A nanobody against the UPF0102 protein Sulba_0188

A largely helical surface that mixes aromatic and aliphatic side chains with lysine, glutamine and histidine poses a twofold problem: a partner must cover the nonpolar patches without stranding the polar groups between them. This was the site that the bacterial UPF0102 protein Sulba_0188 presented to a 115-residue nanobody. All structures and binding changes described here came from computational prediction rather than experiment.

Target sequence: MSVKIGKEAEERACAYLEDEGYAILERNFYSKFGEIDVIALKESTLHFCEVKYSKRYDPIVRITPAKMQKIIKTIHYYLLTHKTRYDYQMDAILITNEKIEIIKNISY

Starting nanobody: EVQLVESGGGLVQAGESLRLSCAASGSTSGIFLSGWYRQPPGKQREGVAAIFDGDEIIYAESVKGRFAISKANAKNTVYLQMNSLRPEDTAVYYCKVMDLGNQYWGQGTQVTVSS

Modelled complex:
């Protein structure tokens, strides 16, 4: 995915999340383990979001085991370095030319 | 399936030390994150320390310099050495481990620090 297309997809994801009542806490959060595209809060739950762009709708979220480990380590880095009292989950934000969809709880 | 058993909690005076242990059994080869969380009285559970499969260690700011996490791979055991204990460290301490499919929690062990 080109840098321009990835940035536009992330902007669309954040706008969609805000319209759905999420508060955006972080974008492109980096750790020594990896990156989280968007961190958002809704109803006292932290959502660690991966943004996926596809030209065509594909409801199957594909994350390699290695990438999943990096994301989970980065989530726990965030949780330990930020004094948070919220529950959390990992979500995917699927973006196509036609629609945006949240796929909840993709790690477990 | 992974099972965790914590031990080492108790009642101590401020300034003293305790060492918590968390022994893991079952399908432990896939574990890439081990850590300690605590729930103070009337408060939400918070992270304390984590150790990762590459031996990377992260501490919560409130315990940095006082607590030390370590592991003994041959025993599938994670330790939390808690030094210079304060009344605000009073909590139920939970061990947590993760593999790609699951997170697992211990039963919790009470630590009470009196002034």
């Amino acid at each position: 995915m080109s840098v321009k297309i990835g940035k536009e997809a992330e902007e669309r994801a954040c706008a969609y999340l805000e319209d759905e009542g999420y508060a955006i806490l972080e974008r492109n959060f980096y750790s020594k383990f990896g990156e989280i595209d968007v961190i958002a809060l809704k109803e006292s739950t932290l959502h660690f979001c991966e943004v996926k762009y596809s030209k065509r709708y594909d409801p199957i979220v594909r994350i390699t085991p290695a990438k999943m480990q990096k994301i989970i380590k980065t989530i726990h880095y965030y949780l330990l370095t930020h004094k948070t009292r919220y529950d959390y989950q990992m979500d995917a934000i699927l973006i196509t030319n036609e629609k945006i969809e949240i796929i909840k709880n993709i790690s477990y | 399936e992974v099972q965790l058993v914590e031990s080492g909690g108790g009642l101590v005076q401020a300034g003293e030390s305790l060492r918590l242990s968390c022994a893991a059994s079952g399908s432990t080869s896939g574990i890439f994150l081990s850590g300690w969380y605590r729930q103070p009285p009337g408060k939400q559970r918070e992270g304390v320390a984590a150790i990762f499969d590459g031996d990377e260690i992260i501490y919560a700011e409130s315990v940095k310099g006082r607590f030390a996490i370590s592991k003994a791979n041959a025993k599938n055991t994670v330790y939390l050495q808690m030094n210079s204990l304060r009344p605000e460290d009073t909590a139920v301490y939970y061990c947590k481990v993760m593999d790609l499919g699951n997170q697992y929690w211990g039963q919790g062990t009470q630590v009470t620090v009196s002034s």

Residues are numbered sequentially along each chain, without an antibody numbering scheme, and target residues are identified as such. In the starting model, nanobody F32, L33, F52, I58, M98 and L100 lay against the helical stretch from target P65 to L80, while D53 formed a salt bridge with target K73. Each variant was made from, and compared with, the best design so far, called the parent.

1. The combination of F52Y in CDR2 with D99Y, L100H and G101D in CDR3 was predicted to be deleterious. Y52 kept its predecessor's contacts and added hydrogen bonds to the backbone of target K73 and Y77. However, where L100 had covered target P65, M68 and Q69, H100 only grazed target I72. Lost nonpolar contact may have outweighed the new bonds, though the four mutations were not separated.

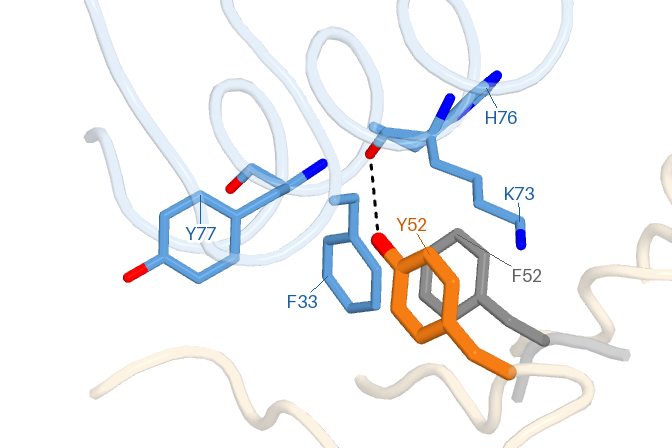
F52Y beside target F33, K73, H76 and Y77, with the old side chain gray, the new one orange and target residues blue. In every panel, a dashed line is a polar contact in that particular model; the text goes by what most predictions agree on, which may be fewer bonds.

2. G101Y, in CDR3, was expected to enhance affinity, and this variant became the parent. The tyrosine, like the glycine, only brushed target Y108. Farther away, framework E46 gained a salt bridge with target R85, although the like-charged K43 also approached that arginine. The local contacts did not explain the gain.

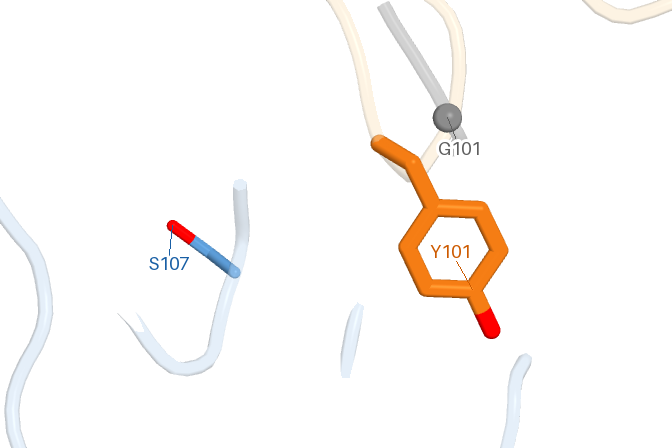
G101Y shown with target S107.

3. Shortening the neighbouring CDR3 residue, L100V, was predicted to be neutral, and the parent was retained. Valine kept the contact with target Q69 but gave up target P65 and M68. The full reach of leucine was apparently dispensable.

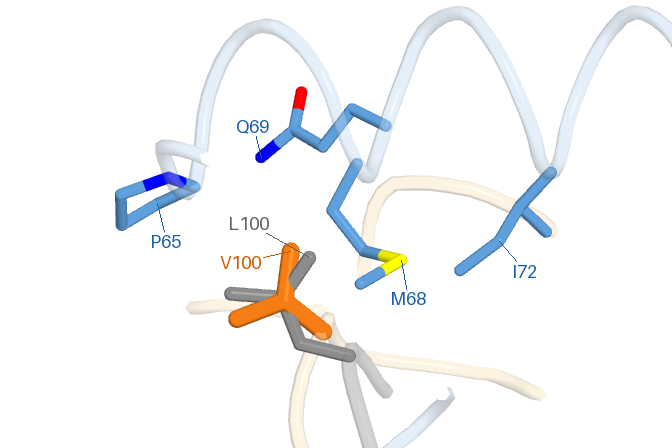
L100V with target P65, M68, Q69 and I72.

4. No appreciable change in affinity was expected from I58V in CDR2, so the parent stood. With one carbon fewer, valine still met target F33, Y77 and L80. D53 and the backbone of I57 gained hydrogen bonds to target Q69 and K32, respectively, while K96 lost its bond to target H76.

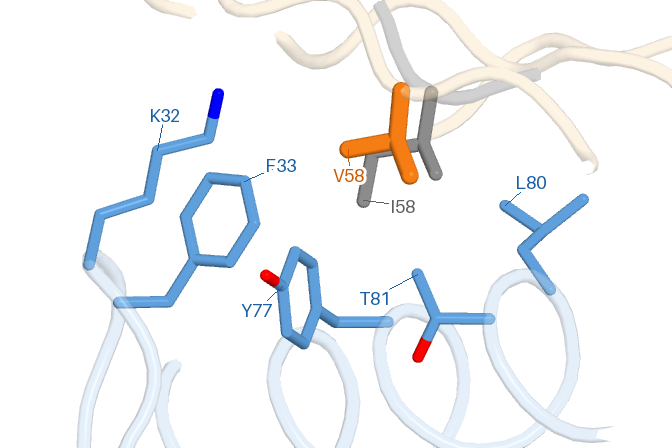
I58V among target K32, F33, Y77, L80 and T81.

5. Pairing F32K in CDR1 with F52Y was predicted to be strongly deleterious. The complex could not be modelled reliably, so the new contacts were unknown. F32 had rested against target Q69, I72 and K73, and a lysine there would plausibly remove a broad nonpolar face while bringing like charges together.

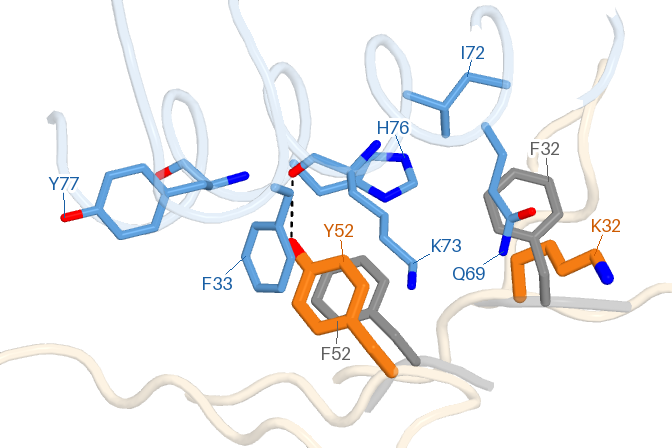
F52Y and F32K with target F33, Q69, I72, K73, H76 and Y77.

6. F32Q with F52Y was expected to reduce affinity sharply, and again no dependable binding geometry emerged. Glutamine is uncharged, so repulsion alone could not account for both results. Because Y52 had been compatible with a defined complex in variant 1, loss of the F32 ring was the likelier cause, although it was never tested alone.

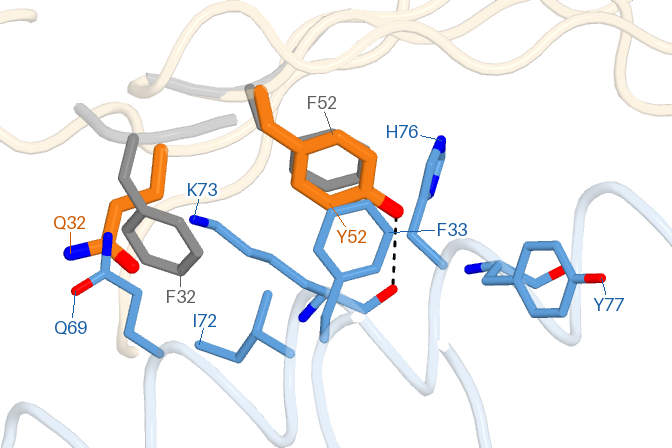
F52Y and F32Q with target F33, Q69, I72, K73, H76 and Y77.

7. I58V together with Q103E in CDR3 was predicted to be beneficial, and both mutations were carried forward. V58 preserved the three contacts of isoleucine, and E103 remained at the fringe of target Y88. D53 gained a hydrogen bond to target Q69, and both L100 and Y101 settled against target Y108. Since I58V alone had been neutral in this parent, the gain pointed to Q103E or to the pairing.

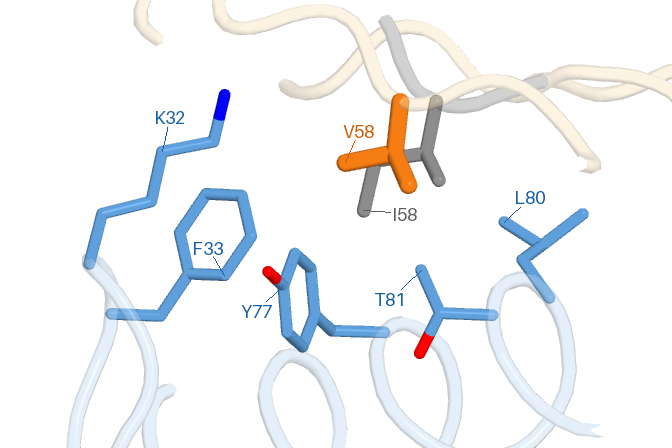
I58V with target K32, F33, Y77, L80 and T81.

8. A large reduction in affinity was expected for the adjacent CDR2 mutations I57H and V58M. Methionine still reached target F33, Y77 and L80, but position 57 lost its backbone hydrogen bond to target K32. The links from E46 to target R85, D53 to target Q69 and L100 to target Y108 also disappeared. Replacing two β-branched residues may have disturbed how the whole binder was seated.

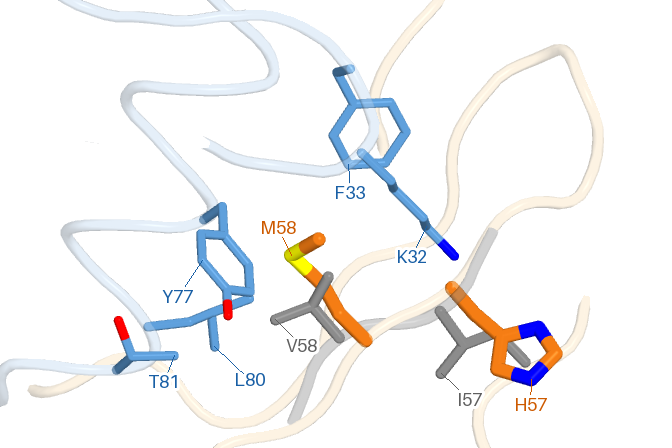
V58M and I57H near target K32, F33, Y77, L80 and T81.

9. D53K in CDR2, combined with E103D, was predicted to be highly deleterious, and the binder could not be placed with confidence. D53 had paired with target K73 and hydrogen-bonded to target Q69, whereas E103 had been peripheral. The charge reversal was therefore the more plausible culprit, since it would set one lysine against another.

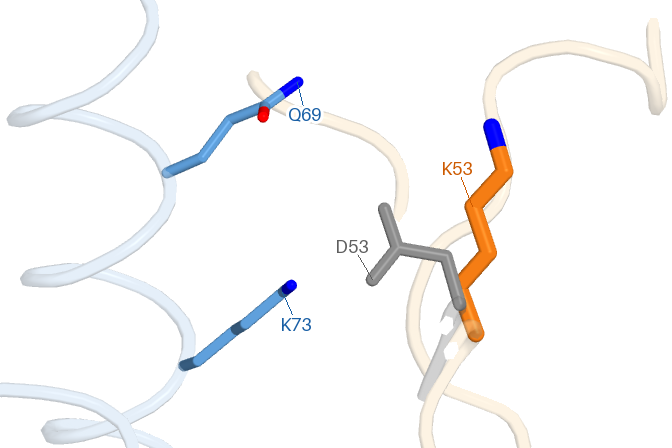
D53K with target Q69 and K73.

10. The variant carrying D53L and Y101P was expected to reduce affinity. Leucine offered target K73 only a backbone hydrogen bond, forfeiting the salt bridge and the bond to target Q69. P101 maintained contact with target Y108, and E46 switched from target R85 to target K83. Loss of the ion pair at position 53 probably contributed, though the proline's effect was not isolated.

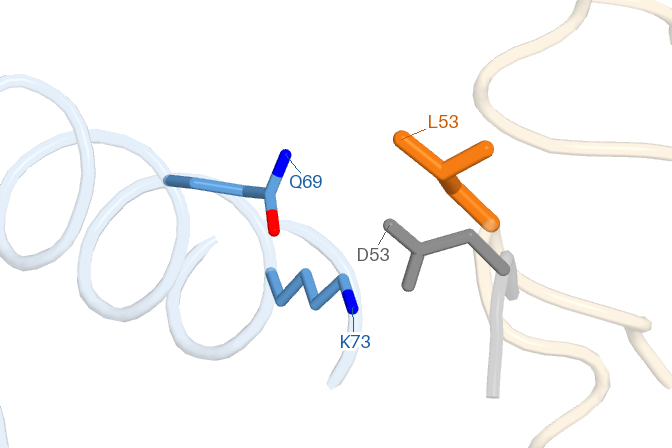
D53L with target Q69 and K73.

11. L33Q in CDR1 with L100I was predicted to be severely deleterious, leaving no trustworthy model of the complex. L33 had lain against target H76. As position 100 had already tolerated a β-branched valine, suspicion fell mainly on the polar amide introduced at position 33.

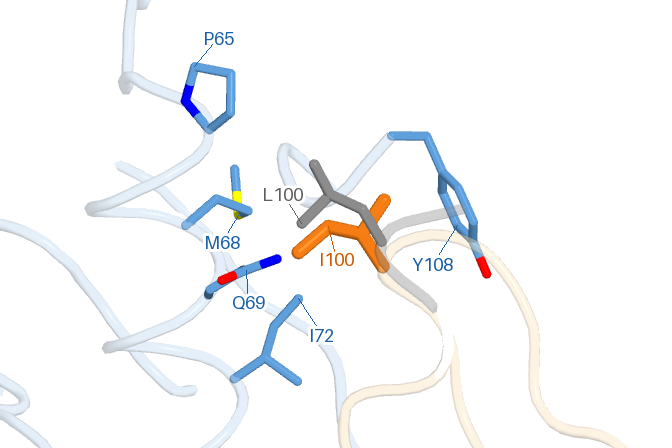
L100I with target P65, M68, Q69, I72 and Y108.

12. Together, L33T, F52S, D53E and L100M were expected to reduce affinity greatly. The arrangement of the two proteins became uncertain. Smaller, hydroxyl-bearing residues replaced the side chains that had covered target H76, F33 and K73, and the acid facing that lysine was lengthened. No single mutation could be held responsible.

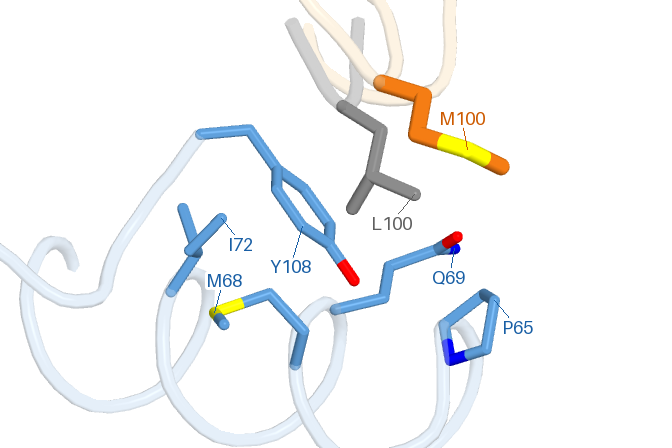
L100M, overlaid on the parent's pose, with target P65, M68, Q69, I72 and Y108.

13. The set I31L, I57T, K96L and L100V, spanning all three CDRs, was predicted to be beneficial and gave the next parent. Position 31 stayed clear of the target, T57 only skimmed target K32, and L96 remained marginal to target H76. V100 touched target M68, Q69 and Y108. Framework Y37 gained a hydrogen bond to target H76, while D53 lost its bond to target Q69. Removing a charge near the histidine may have helped, but credit belonged to the set.

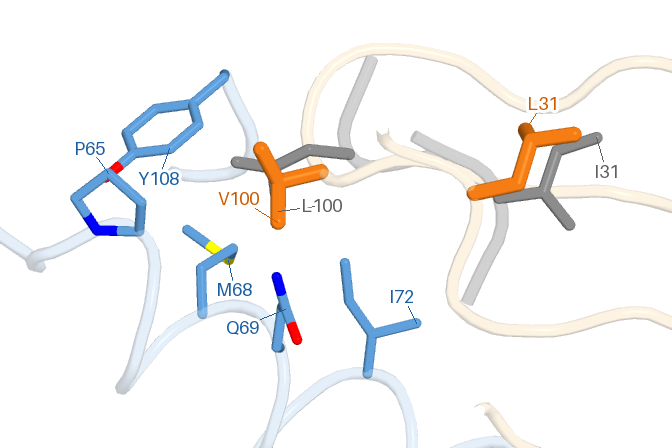
L100V and I31L shown with target P65, M68, Q69, I72 and Y108.

14. For V58W with V100M, the model predicted a strongly deleterious effect. The binder shifted: W58 met target Y77, L80 and T81 but left target F33, and M100 exchanged target M68 and Y108 for target I72. Both L33 and Y37 lost their contacts with target H76. The larger side chains, especially the indole, seemed to be accommodated only by displacing the interface.

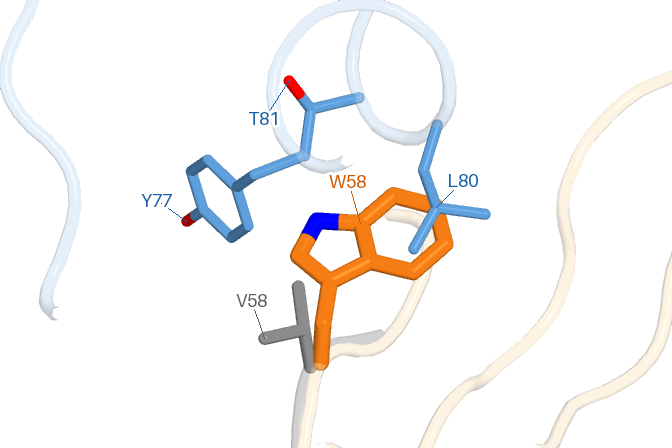
V58W with target Y77, L80 and T81, the parent being overlaid on the variant's pose.

15. L33F, D53P, E56P and V100L were jointly expected to reduce affinity steeply, and no credible complex was obtained. Leucine had served at position 100 before, making the other mutations more suspect. Two prolines would constrain CDR2 and remove the acid paired with target K73, while phenylalanine might crowd target H76.

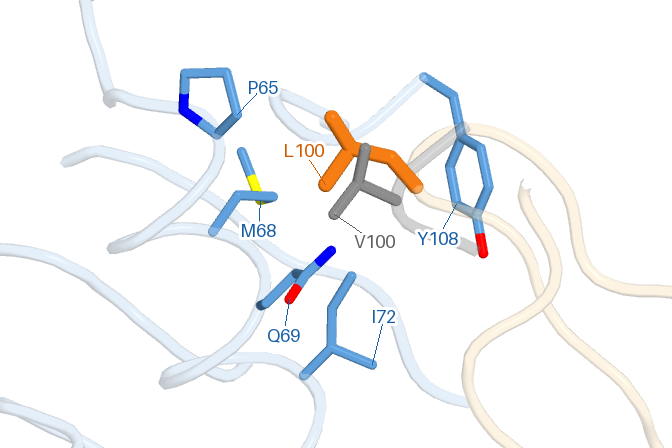
V100L with target P65, M68, Q69, I72 and Y108.

16. The single mutation F52G was predicted to be highly deleterious. The ring had lain against target F33 and K73, whereas glycine scarcely reached the lysine. L33 and E56 picked up contacts with target K73, but V100 and Y101 both lost target Y108. The phenylalanine thus appeared to supply contact surface and also to help orient the binder.

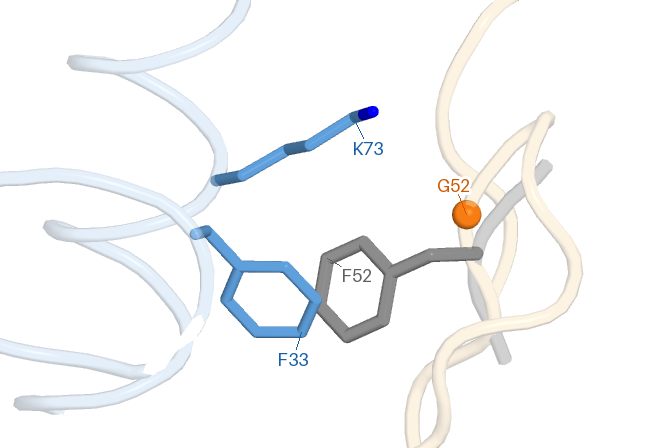
F52G with target F33 and K73.

17. A severe reduction in affinity was expected when L33R, A50F, F52S and L96M were combined. The binding mode was left unresolved. Removal of the F52 ring echoed variant 16, although an arginine beside target H76 or added bulk near target L80 could also have interfered.

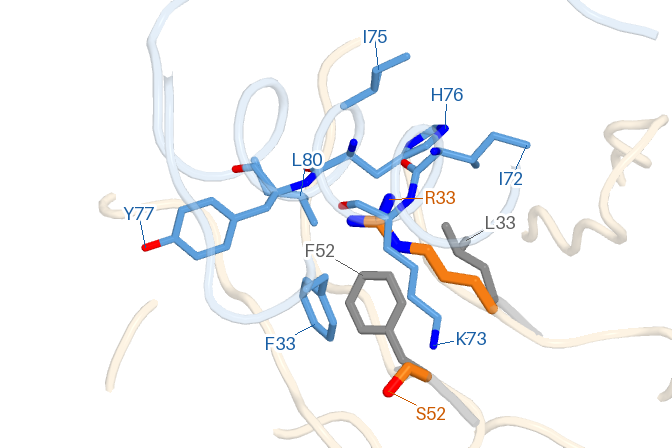
L33R and F52S, overlaid on the parent's pose, with target F33, I72, K73, I75, H76, Y77 and L80.

18. D53Y with V100I was predicted to be markedly deleterious, by a wide margin. Isoleucine kept all of valine's contacts and added target P65, but tyrosine made only glancing contact with target K73. The missing salt bridge was the likelier explanation, consistent with the other variants that removed this acid.

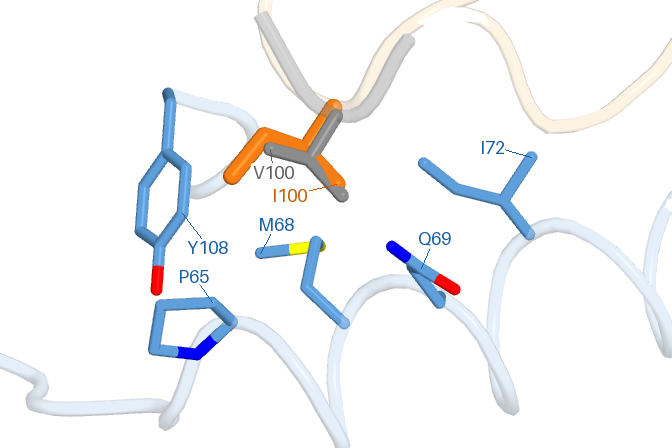
V100I with target P65, M68, Q69, I72 and Y108.

19. L96S, in CDR3, was expected to reduce affinity. Leucine had made slight contact with target H76, and serine made no lasting contact at all. So small a change at the interface hardly explained the result. A longer side chain, whether leucine or the earlier lysine, may have supported neighbouring binder residues.

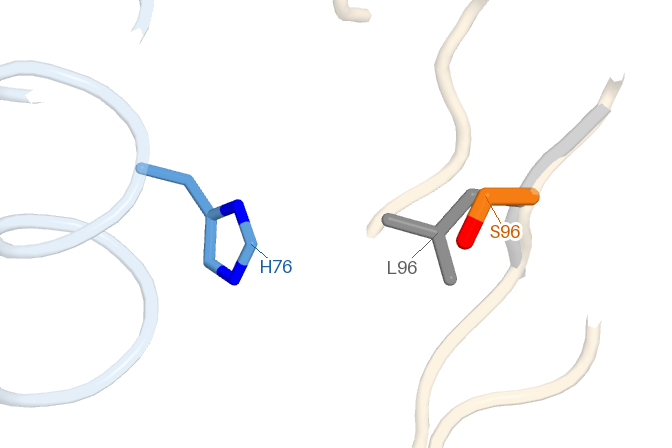
L96S with target H76.

The best design was variant 13, which carried I31L, I57T, I58V, K96L, L100V, G101Y and Q103E. Its predicted affinity was far above that of the starting nanobody. Its interface was modelled with confidence and included a hydrogen bond from E103 to target Y88.

Final nanobody: EVQLVESGGGLVQAGESLRLSCAASGSTSGLFLSGWYRQPPGKQREGVAAIFDGDETVYAESVKGRFAISKANAKNTVYLQMNSLRPEDTAVYYCLVMDVYNEYWGQGTQVTVSS

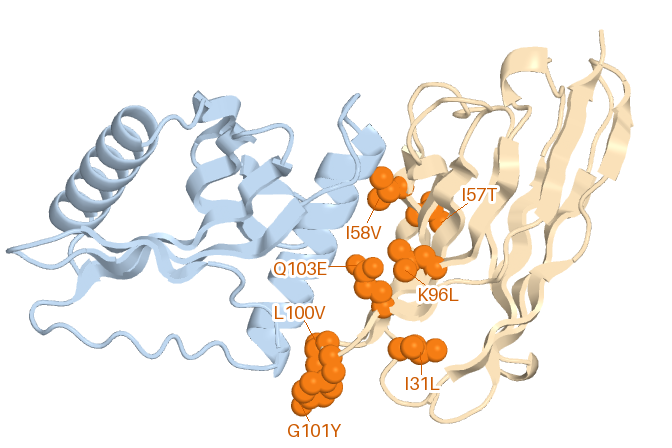
The final complex, with the target pale blue, the binder pale orange and side chains that differ from the start as orange spheres.

The predictions favored nonpolar cover for the target helix, joined to a well-placed negative charge. Phenylalanine suited binder position 32, against target Q69, I72 and K73, and position 52, against target F33 and K73, where the evidence for a ring was most direct. Aspartate at position 53 paired with target K73. Target H76 was met by L33, M98 and a hydrogen bond from Y37. Modest aliphatic residues sufficed at position 58 (valine or isoleucine, facing target F33, Y77 and L80) and position 100 (valine or leucine, near target M68 and Q69). At the edge, the models favored tyrosine over glycine at 101, leucine over serine at 96 and, with V58, glutamate at 103.

The predictions argued against removing the ring at 52 and, on evidence from combined mutations, against polar residues at 32 or 33, loss or reversal of the charge at 53, and extra bulk at 58.